User: How can a small helical protein grip a surface that mixes greasy side chains, charged groups and exposed backbone? My target is allophanate hydrolase subunit 1 from Gallaecimonas, possibly just one domain of it.

Target sequence: MILTWSALGDRALVLTLEEADPAAQRQLHWLARQLAQSPALSEAVPGMGNLTLVLNSPLADIPALAQQALALWDKRPEAAPAGQLHKIKVRYQGPDLHQVAEYSGLTEQAVVERHAKATYEVAFIGFMPGFAYLTGMDKRLAMPRRAEPRVQVPAGAVAIAGQQTGLYPRQSPGGWQIIGYADTPLFDINQSPPALLQPGDQIQFEVSRD

Starting 74-residue minibinder: MSRRDLLRELRRYNRLFIRLSFIYRRIDERIEEARSSGNDDAVAFYEPFRFPVVVLMEPVGDRIFNLYEAIESQ

The two are predicted to dock like this:
């Protein structure tokens, strides 16, 4: 699988897969985890078929970093290992839980049971640091985004949009249907890496009955 | 659309999503810097700019997901 690169301004470079392939996507997740340890980078952000490397300095030698990343890509394992498993307690008291139940034709309890039953995988990282897009959600729970995003979604919000579920690591605007709140901090600036959830990690939700 | 056309569209929307993500992250960095220094006026100035960026990003993300699934189903 060929990986190409391009600069994005003076603070980032983007690595792009030639093809959409699940095995290559897992290898990109592996590459992101290796590069996240680099002192030259503030972040390694996987998308669908790409990896964005965010630099610590505008003075970084982008072509040299790209060559280092490509050299590491050539050493990738044929079968990239799975990430860590996280068990996350969720209070399913989100403001949109009722609307998700109504839309799906399920009770709120059935929505919660189906959502918590699945094992999820972090597919890619979204628009803010540590926002994990998860795959593996029960298709019965699929629901469109809100027509108009909320101005403020609290940190820890667990949400649904389309056929995906995700977690808001920090307070932000957002239009996903909020079904609950995680008790575990998802972002801690004092940790390395600061985001709890990493690409390729697995998640199991546990119902918290507060 | 052909597989080649779908891959071209995926790359275009991915680059748009990445650019919008950097705009969001720049705004977020300004807000965090202002909070750290106790500059409430700067927080109030930057905070409203996050919403329009999210309004643009969410449909782009939906399109990327749908394109990726279309390519995988071929």
């Amino acid at each position: 699988m060929i990986l190409t690169w391009s600069a994005l301004g003076d603070r980032a470079l983007v690595l792009t897969l030639e093809e959409a392939d699940p095995a290559a996507q897992r290898q990109l997740h592996w590459l992101a985890r290796q590069l996240a340890q680099s002192p030259a980078l503030s972040e390694a952000v996987p998308g669908m078929g790409n990896l964005t490397l965010v630099l610590n300095s505008p003075l970084a030698d982008i072509p040299a970093l790209a060559q280092q990343a490509l050299a590491l890509w050539d050493k990738r394992p044929e079968a990239a290992p799975a990430g860590q498993l996280h068990k996350i307690k969720v209070r399913y008291q989100g403001p949109d839980l009722h609307q998700v139940a109504e839309y799906s034709g399920l009770t709120e309890q059935a929505v919660v049971e189906r959502h918590a039953k699945a094992t999820y995988e972090v597919a890619f990282i979204g628009f803010m640091p540590g926002f994990a897009y998860l795959t593996g959600m029960d298709k019965r729970l699929a629901m469109p985004r809100r027509a108009e995003p909320r101005v403020q979604v609290p940190a820890g919000a667990v949400a649904i949009a389309g056929q995906q579920t995700g977690l808001y690591p920090r307070q932000s605007p957002g239009g996903w249907q909020i079904i609950g709140y995680a008790d575990t901090p998802l972002f801690d600036i004092n940790q390395s890496p600061p985001a709890l959830l990493q690409p390729g990690d697995q998640i199991q939700f546990e119902v918290s009955r507060d | 659309m052909s597989r080649r056309d779908l891959l071209r569209e995926l790359r275009r929307y991915n680059r748009l999503f990445i650019r919008l993500s950097f705009i969001y992250r720049r705004i977020d960095e300004r807000i965090e810097e202002a909070r750290s220094s106790g500059n409430d006026d700067a927080v109030a100035f930057y905070e409203p700019f996050r919403f329009p960026v999210v309004v643009l990003m969410e449909p782009v993300g939906d399109r990327i997901f749908n394109l990726y699934e279309a390519i995988e189903s071929q």

Expert: It has to cover nonpolar patches while finding partners for the polar groups it buries. The starting binder lays two helices across the target's strands and loops. All structures and binding effects here come from prediction, not laboratory measurement.

User: With binder arginine 11 to asparagine and aspartate 62 to tryptophan, is binding tightened or loosened?

Expert: Loosened, by the look of the prediction. In the first helix, Arg11 hydrogen-bonds to the backbone of target Glu18, while the shorter asparagine only grazes Thr16. In the second, Trp62 trades a salt bridge with target Arg145 for contact with Ala161. Either loss could matter, and the parent sequence stays.

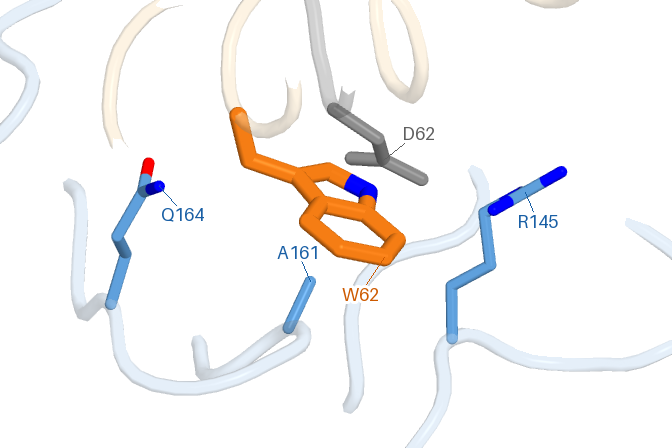
Aspartate 62 to tryptophan near target Arg145, Ala161 and Gln164, with the old side chain gray, the new one orange and target residues blue. In every panel, a dashed line is a polar contact in that particular model; some don't hold up in repeat predictions, and the text doesn't count them.

User: Is phenylalanine 22 to methionine with proline 59 to aspartate an improvement or a regression?

Expert: Neither; it is predicted to perform on par, so the parent stands. Binder Phe22 covers target Leu8, Ala12, Thr52 and Val54, of which methionine keeps only Ala12. Asp59 turns proline's contact with target Arg145 into a salt bridge, perhaps compensating.

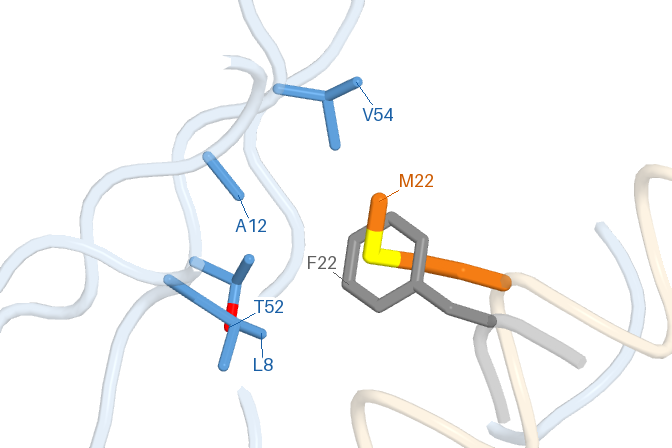
Phenylalanine 22 to methionine beside target Leu8, Ala12, Thr52 and Val54.

User: Are valine 54 to alanine and tyrosine 68 to phenylalanine likely to be harmful?

Expert: No, they are predicted to be neutral, and neither is kept. Binder Ala54 still meets target Pro173, and Phe68 still rests against target Ala20 and Met48. Valine's extra bulk and tyrosine's hydroxyl seem dispensable.

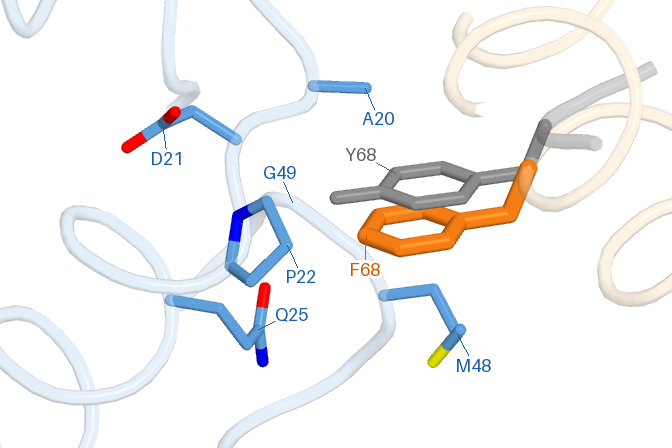
Tyrosine 68 to phenylalanine near target Ala20 and Met48.

User: If the parent acquires serine 21 to glycine and proline 59 to threonine, which way does binding move?

Expert: Upward in the model, and this design becomes the parent. Both contacts actually fade: binder position 21 with target Phe127, and 59 with target Arg145. However, binder Arg25 now leans on Phe127, Val54 on Met128 and Arg11 on Thr16. Removing a side chain and a helix-straining proline may let the helices settle, though neither mutation can be credited alone.

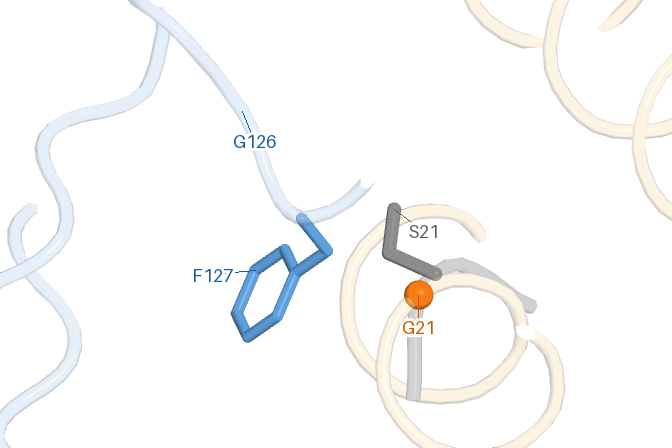
Serine 21 to glycine beside target Gly126 and Phe127.

User: How do isoleucine 18 to leucine and phenylalanine 51 to tyrosine affect the thermodynamic favourability of binding?

Expert: It is predicted to go down, so both are dropped. Binder Leu18 retains target Leu8, Val14 and Phe127. Tyr51 keeps the target's Pro149, Arg150, Val151 and Pro173, adding a hydrogen bond to the Pro149 backbone. These contacts do not explain the decline.

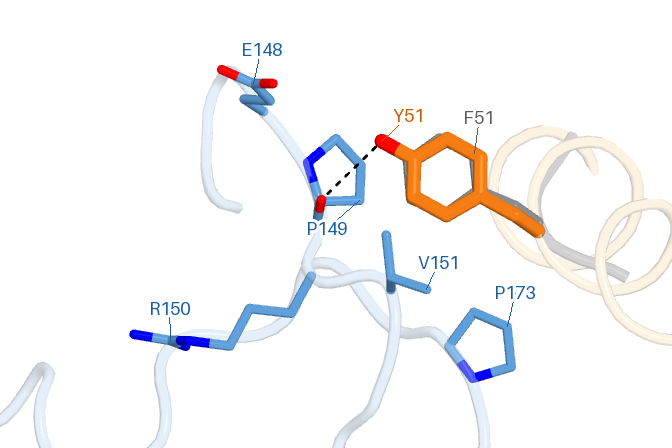
Phenylalanine 51 to tyrosine among target Pro149, Arg150, Val151 and Pro173.

User: Should I prioritize glutamate 58 to methionine with threonine 59 to tyrosine?

Expert: No particular reason; predicted binding is about level, and the parent stays. Binder Met58 gives up hydrogen bonds to target Tyr168 and the Gly175 backbone but gains nonpolar contact with Met128 and Phe131, possibly an even trade. Tyr59, like threonine, hardly reaches target Arg145. Salt bridges to target Arg170 also disappear.

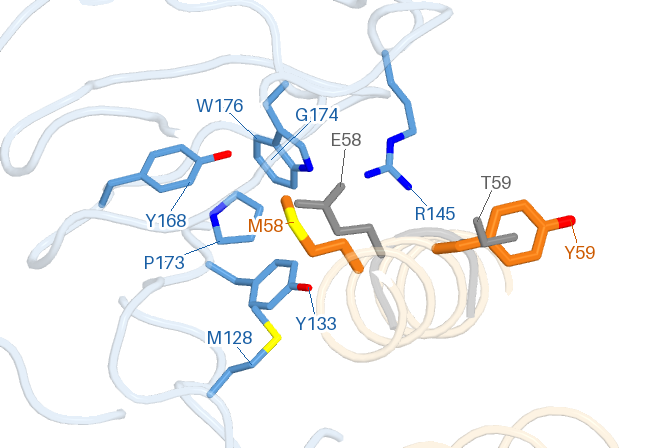
Glutamate 58 to methionine and threonine 59 to tyrosine near target Met128, Arg145, Tyr168 and Trp176.

User: Do isoleucine 18 to tryptophan and aspartate 62 to tryptophan tighten or loosen binding?

Expert: They loosen it greatly in the prediction and are discarded. The model cannot place this binder reliably, so the new contacts are unknown. Tryptophan may be too large for Ile18's space among target Leu8, Val14 and Phe127, and Trp62 cannot form aspartate's salt bridge with target Arg145.

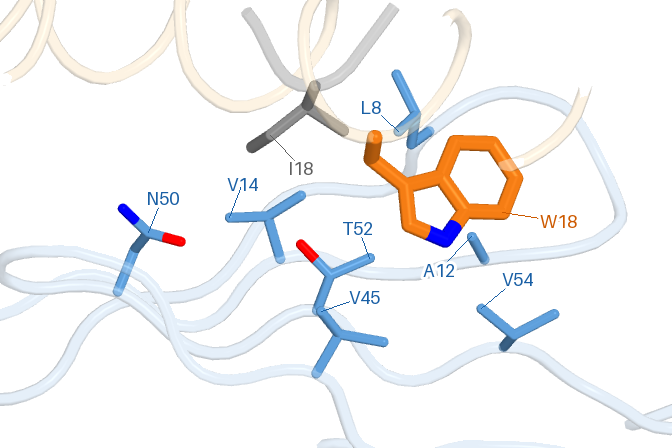
Isoleucine 18 to tryptophan, shown with target Leu8, Val14 and Thr52.

User: Is phenylalanine 17 to tryptophan with arginine 25 to tyrosine an improvement over the parent?

Expert: It is a predicted regression, and is not kept. Binder Trp17 spreads from target Phe124 onto Gly126 and Phe127. But Arg25's salt bridge with target Glu43 becomes a neutral hydrogen bond, and its bond to the Phe127 backbone goes, as do the bridges to target Arg170. The polar losses may outweigh the added surface.

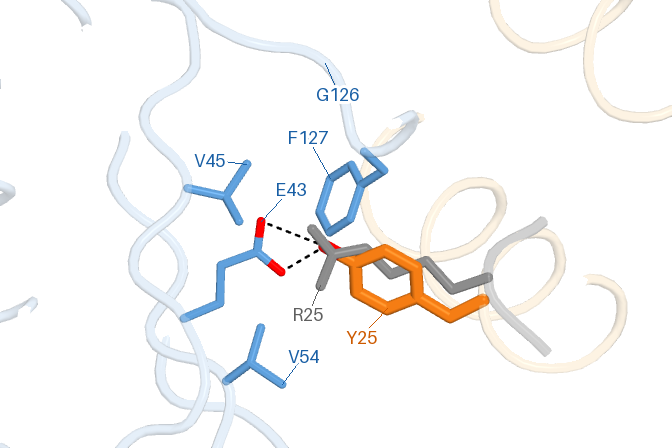
Arginine 25 to tyrosine near target Glu43 and Phe127.

User: Are arginine 25 to threonine and arginine 50 to leucine likely to hurt?

Expert: Yes, the model expects harm, so the parent stays. Binder Thr25 loses target Glu43 and only brushes Phe127. Leu50 still touches target Pro173 but cannot make arginine's hydrogen bond to the Gln171 backbone. Both replacements lack arginine's reach and charge.

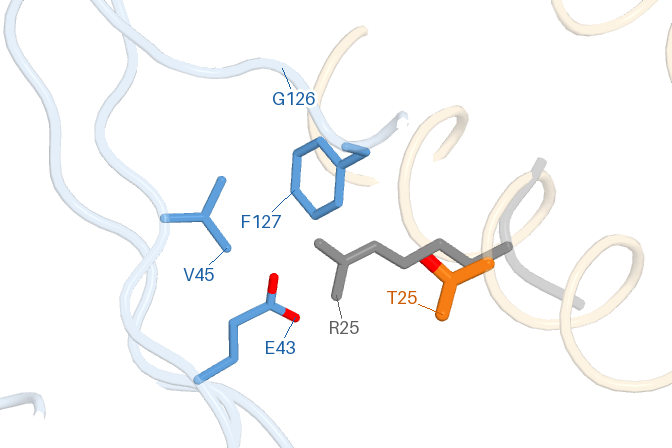
Arginine 25 to threonine near target Glu43 and Phe127.

User: Suppose the parent acquires arginine 11 to glutamate and isoleucine 18 to leucine. Where does binding go?

Expert: Far downward, the model predicts, and both are dropped. Binder Glu11 loses the backbone bond to target Glu18 and puts negative charge near an acidic loop. Leu18 keeps its neighbours and adds target Thr52, yet it appears in an earlier weakened design too, so it may share the blame.

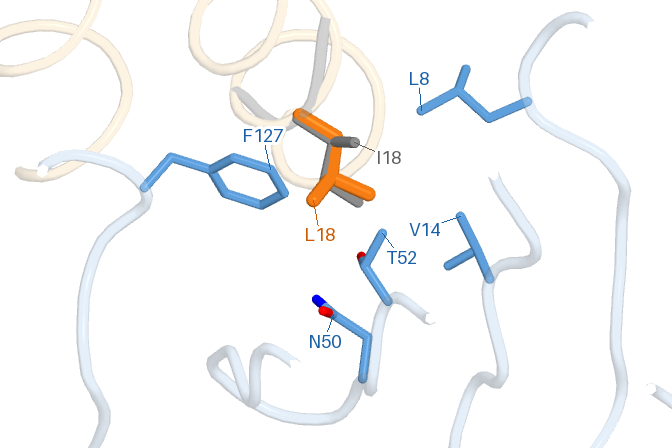
Isoleucine 18 to leucine among target Leu8, Val14, Thr52 and Phe127.

User: What do isoleucine 18 to tyrosine and phenylalanine 22 to valine do to the favourability of binding?

Expert: It falls sharply in the prediction, leaving the parent in place. Binder Tyr18 touches target Leu8 and Thr52 but loses Val14 and Phe127, while Val22 has no lasting contact where phenylalanine spans the strand surface. Together they probably spoil the fit of this nonpolar cluster.

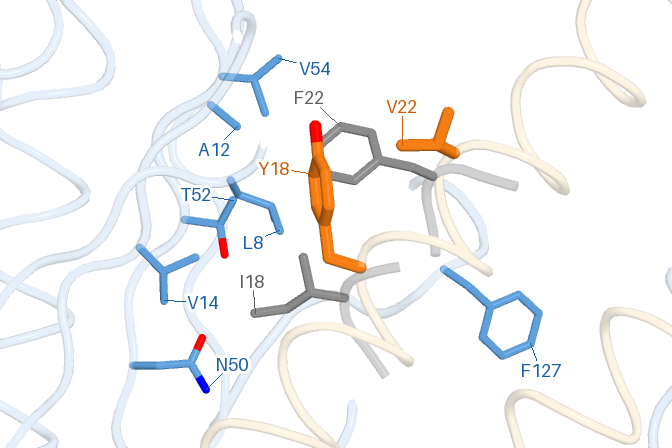
Isoleucine 18 to tyrosine and phenylalanine 22 to valine facing target Leu8, Val14, Thr52 and Phe127.

User: Does arginine 15 to histidine with arginine 25 to methionine deserve priority?

Expert: No, deprioritize it; predicted binding falls. Binder Arg15 only skims target Ala7 and Leu8, and histidine loses even that. Met25 stays against target Phe127 but forms neither the backbone bond nor the Glu43 salt bridge. All three designs replacing Arg25 decline, suggesting its charged tip matters.

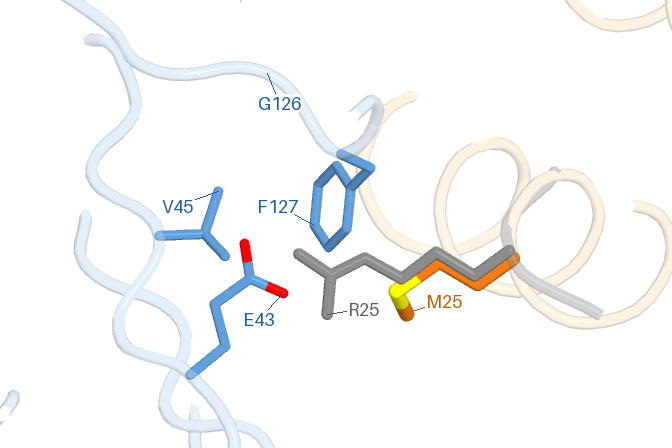
Arginine 25 to methionine near target Glu43 and Phe127.

User: With arginine 19 to glutamate and phenylalanine 51 to leucine, is the grip tighter or looser?

Expert: Seemingly neither, by the prediction, so the parent stands. Binder position 19 touches target Leu8 with either charge. Leu51 loses target Arg150 and Val151 but holds Pro149 and Pro173, so nonpolar contact with those prolines may suffice.

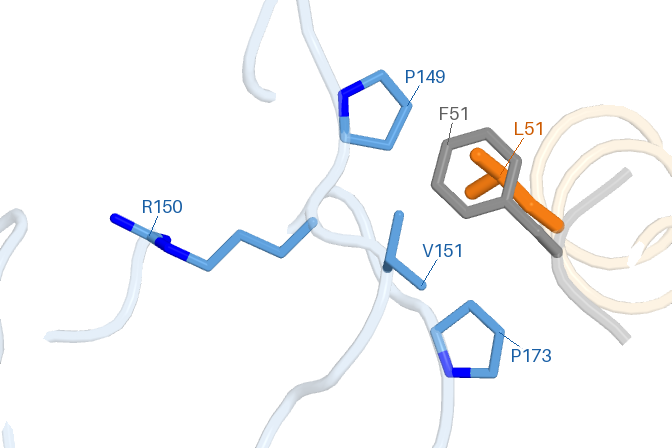
Phenylalanine 51 to leucine near target Pro149 and Pro173.

User: Is glycine 61 to glutamate with tyrosine 68 to tryptophan an improvement or a regression?

Expert: A predicted improvement, and the new parent. Where glycine makes no stable contact, binder Glu61 hydrogen-bonds to target Tyr133 and Trp176 and forms a salt bridge with Arg145. Trp68 loses a backbone bond to target Asp21 but keeps Ala20 and Met48 and extends to Gly49 and Phe124. The well-partnered carboxylate and the broader ring could both contribute.

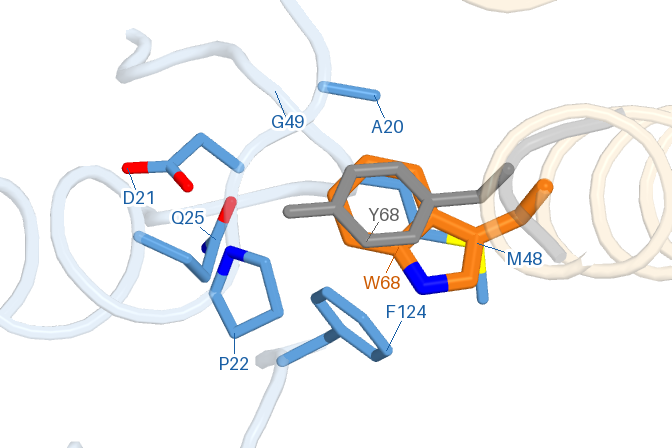
Tyrosine 68 to tryptophan among target Ala20, Met48, Gly49 and Phe124.

User: Are leucine 10 to isoleucine and asparagine 14 to leucine likely to be harmful?

Expert: Yes, severely so in the model, and neither is kept. Binder Leu10 has only a faint contact with target Met48 to lose. Asn14, however, hydrogen-bonds to that residue's backbone, which leucine cannot do; it just skirts target Asn50. Leaving the backbone unpartnered is a plausible cause.

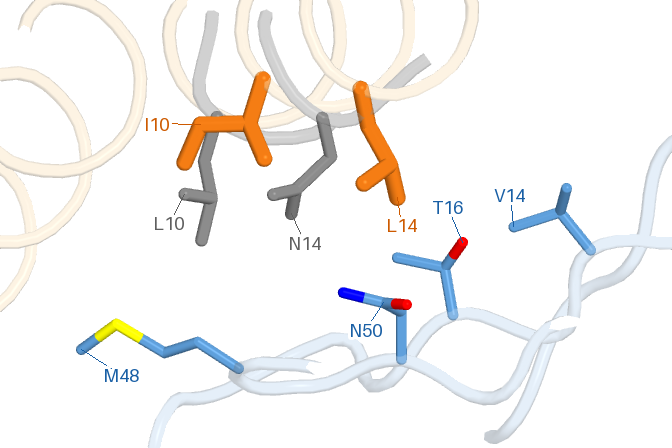
Asparagine 14 to leucine and leucine 10 to isoleucine near target Met48 and Asn50.

User: If the parent gains leucine 7 to glutamine and tyrosine 24 to phenylalanine, which way does binding move?

Expert: Upward, the model predicts, and both are carried forward. Binder Gln7 keeps contact with target Glu19 and adds a hydrogen bond to the Ala20 backbone, so an amide seems to suit this loop. Position 24 meets target Met128 with or without its hydroxyl. Elsewhere, binder Glu29 gains a salt bridge with the target's Arg11.

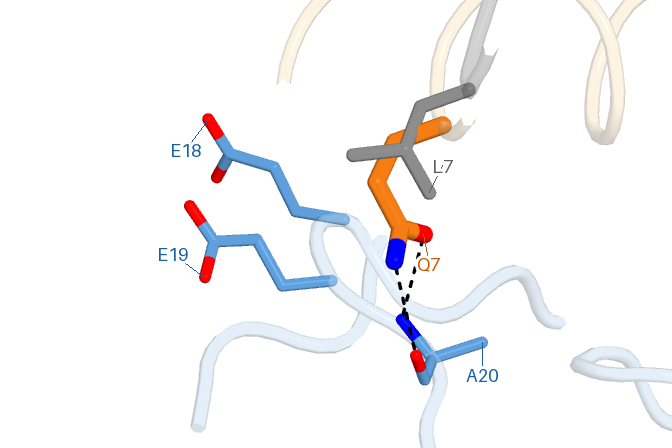
Leucine 7 to glutamine beside target Glu18, Glu19 and Ala20.

User: How is the favourability of binding affected by glycine 21 to valine and glutamate 61 to lysine?

Expert: The predicted drop is large, so the parent stays. Binder Val21 presses on target Phe127 while Phe17 and Ile18 lose touch with it, suggesting crowding. Lys61 still bonds to target Tyr133 but loses Trp176 and the Arg145 salt bridge, bringing positive charge near that arginine.

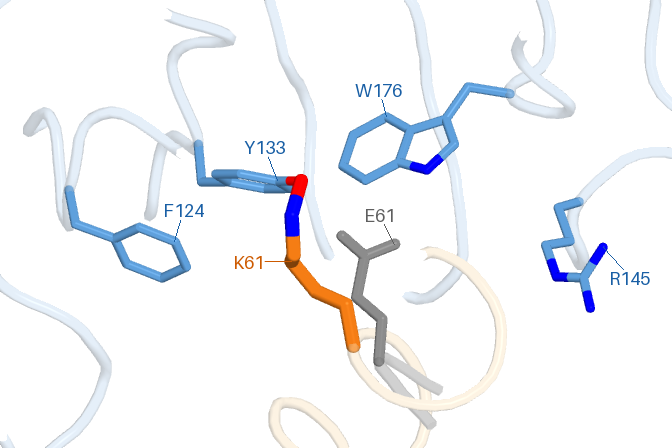
Glutamate 61 to lysine near target Tyr133, Arg145 and Trp176.

User: Should I prioritize arginine 11 to valine with glutamate 29 to glutamine?

Expert: No; binding is predicted to fall, and both are dropped. Binder Val11 loses the backbone bond to target Glu18 and scarcely reaches Thr16. Neutral Gln29 gives up the salt bridge to the target's Arg11. New backbone bonds from binder Arg3 and Gln7 apparently fail to compensate.

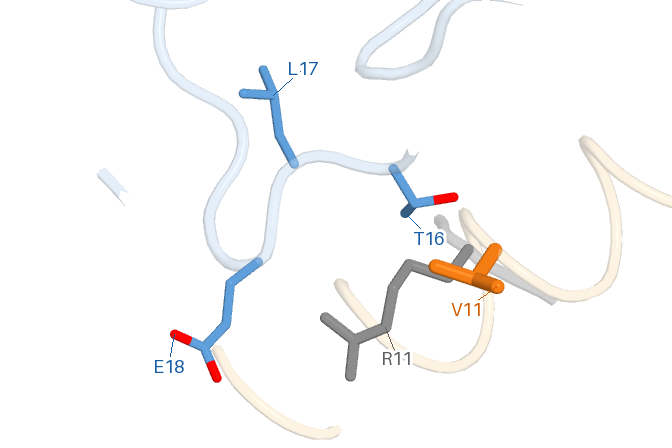
Arginine 11 to valine near target Thr16, Leu17 and Glu18.

User: Which design is best overall, and what does this target want?

Expert: The current parent, predicted to bind far better than the start, with a confidently modelled interface. It carries Gln7, Gly21, Phe24, Thr59, Glu61 and Trp68.

Final sequence: MSRRDLQRELRRYNRLFIRLGFIFRRIDERIEEARSSGNDDAVAFYEPFRFPVVVLMETVEDRIFNLWEAIESQ

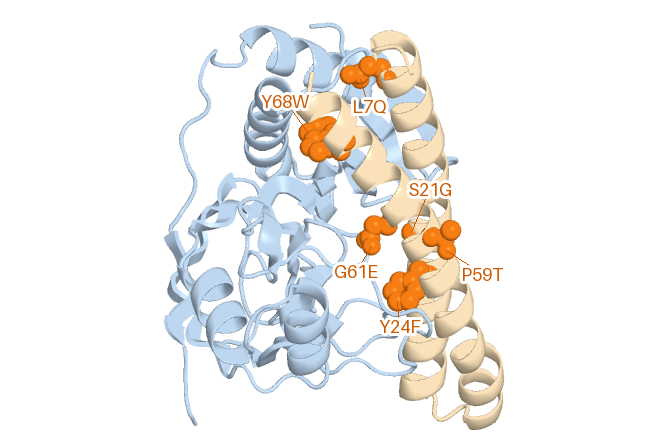
The final complex, with the target pale blue, the binder pale orange and side chains that differ from the start as orange spheres.

Because the mutations come in pairs, individual preferences are inferences. Along the binder's first helix, the predictions favor Gln7, Arg11 and Asn14 bonding to target backbone, and Arg25 pairing with target Glu43. Between these, they favor Ile18 and a sizeable nonpolar residue at 22 over the strands, with tiny Gly21 leaving room for target Phe127.

Along the second helix, they favor acidic Glu61 and Asp62 near target Arg145, a nonpolar residue at 51 against Pro149 and Pro173, and a broad ring at 68 over Ala20 and Met48. Binder positions 19, 54, 58 and 59 look more tolerant.

The predictions disfavor designs with large aromatics at 18 or 62, valine at 21 or 22, positive charge at 61, or the loss of the polar side chains at 11, 14 and 25.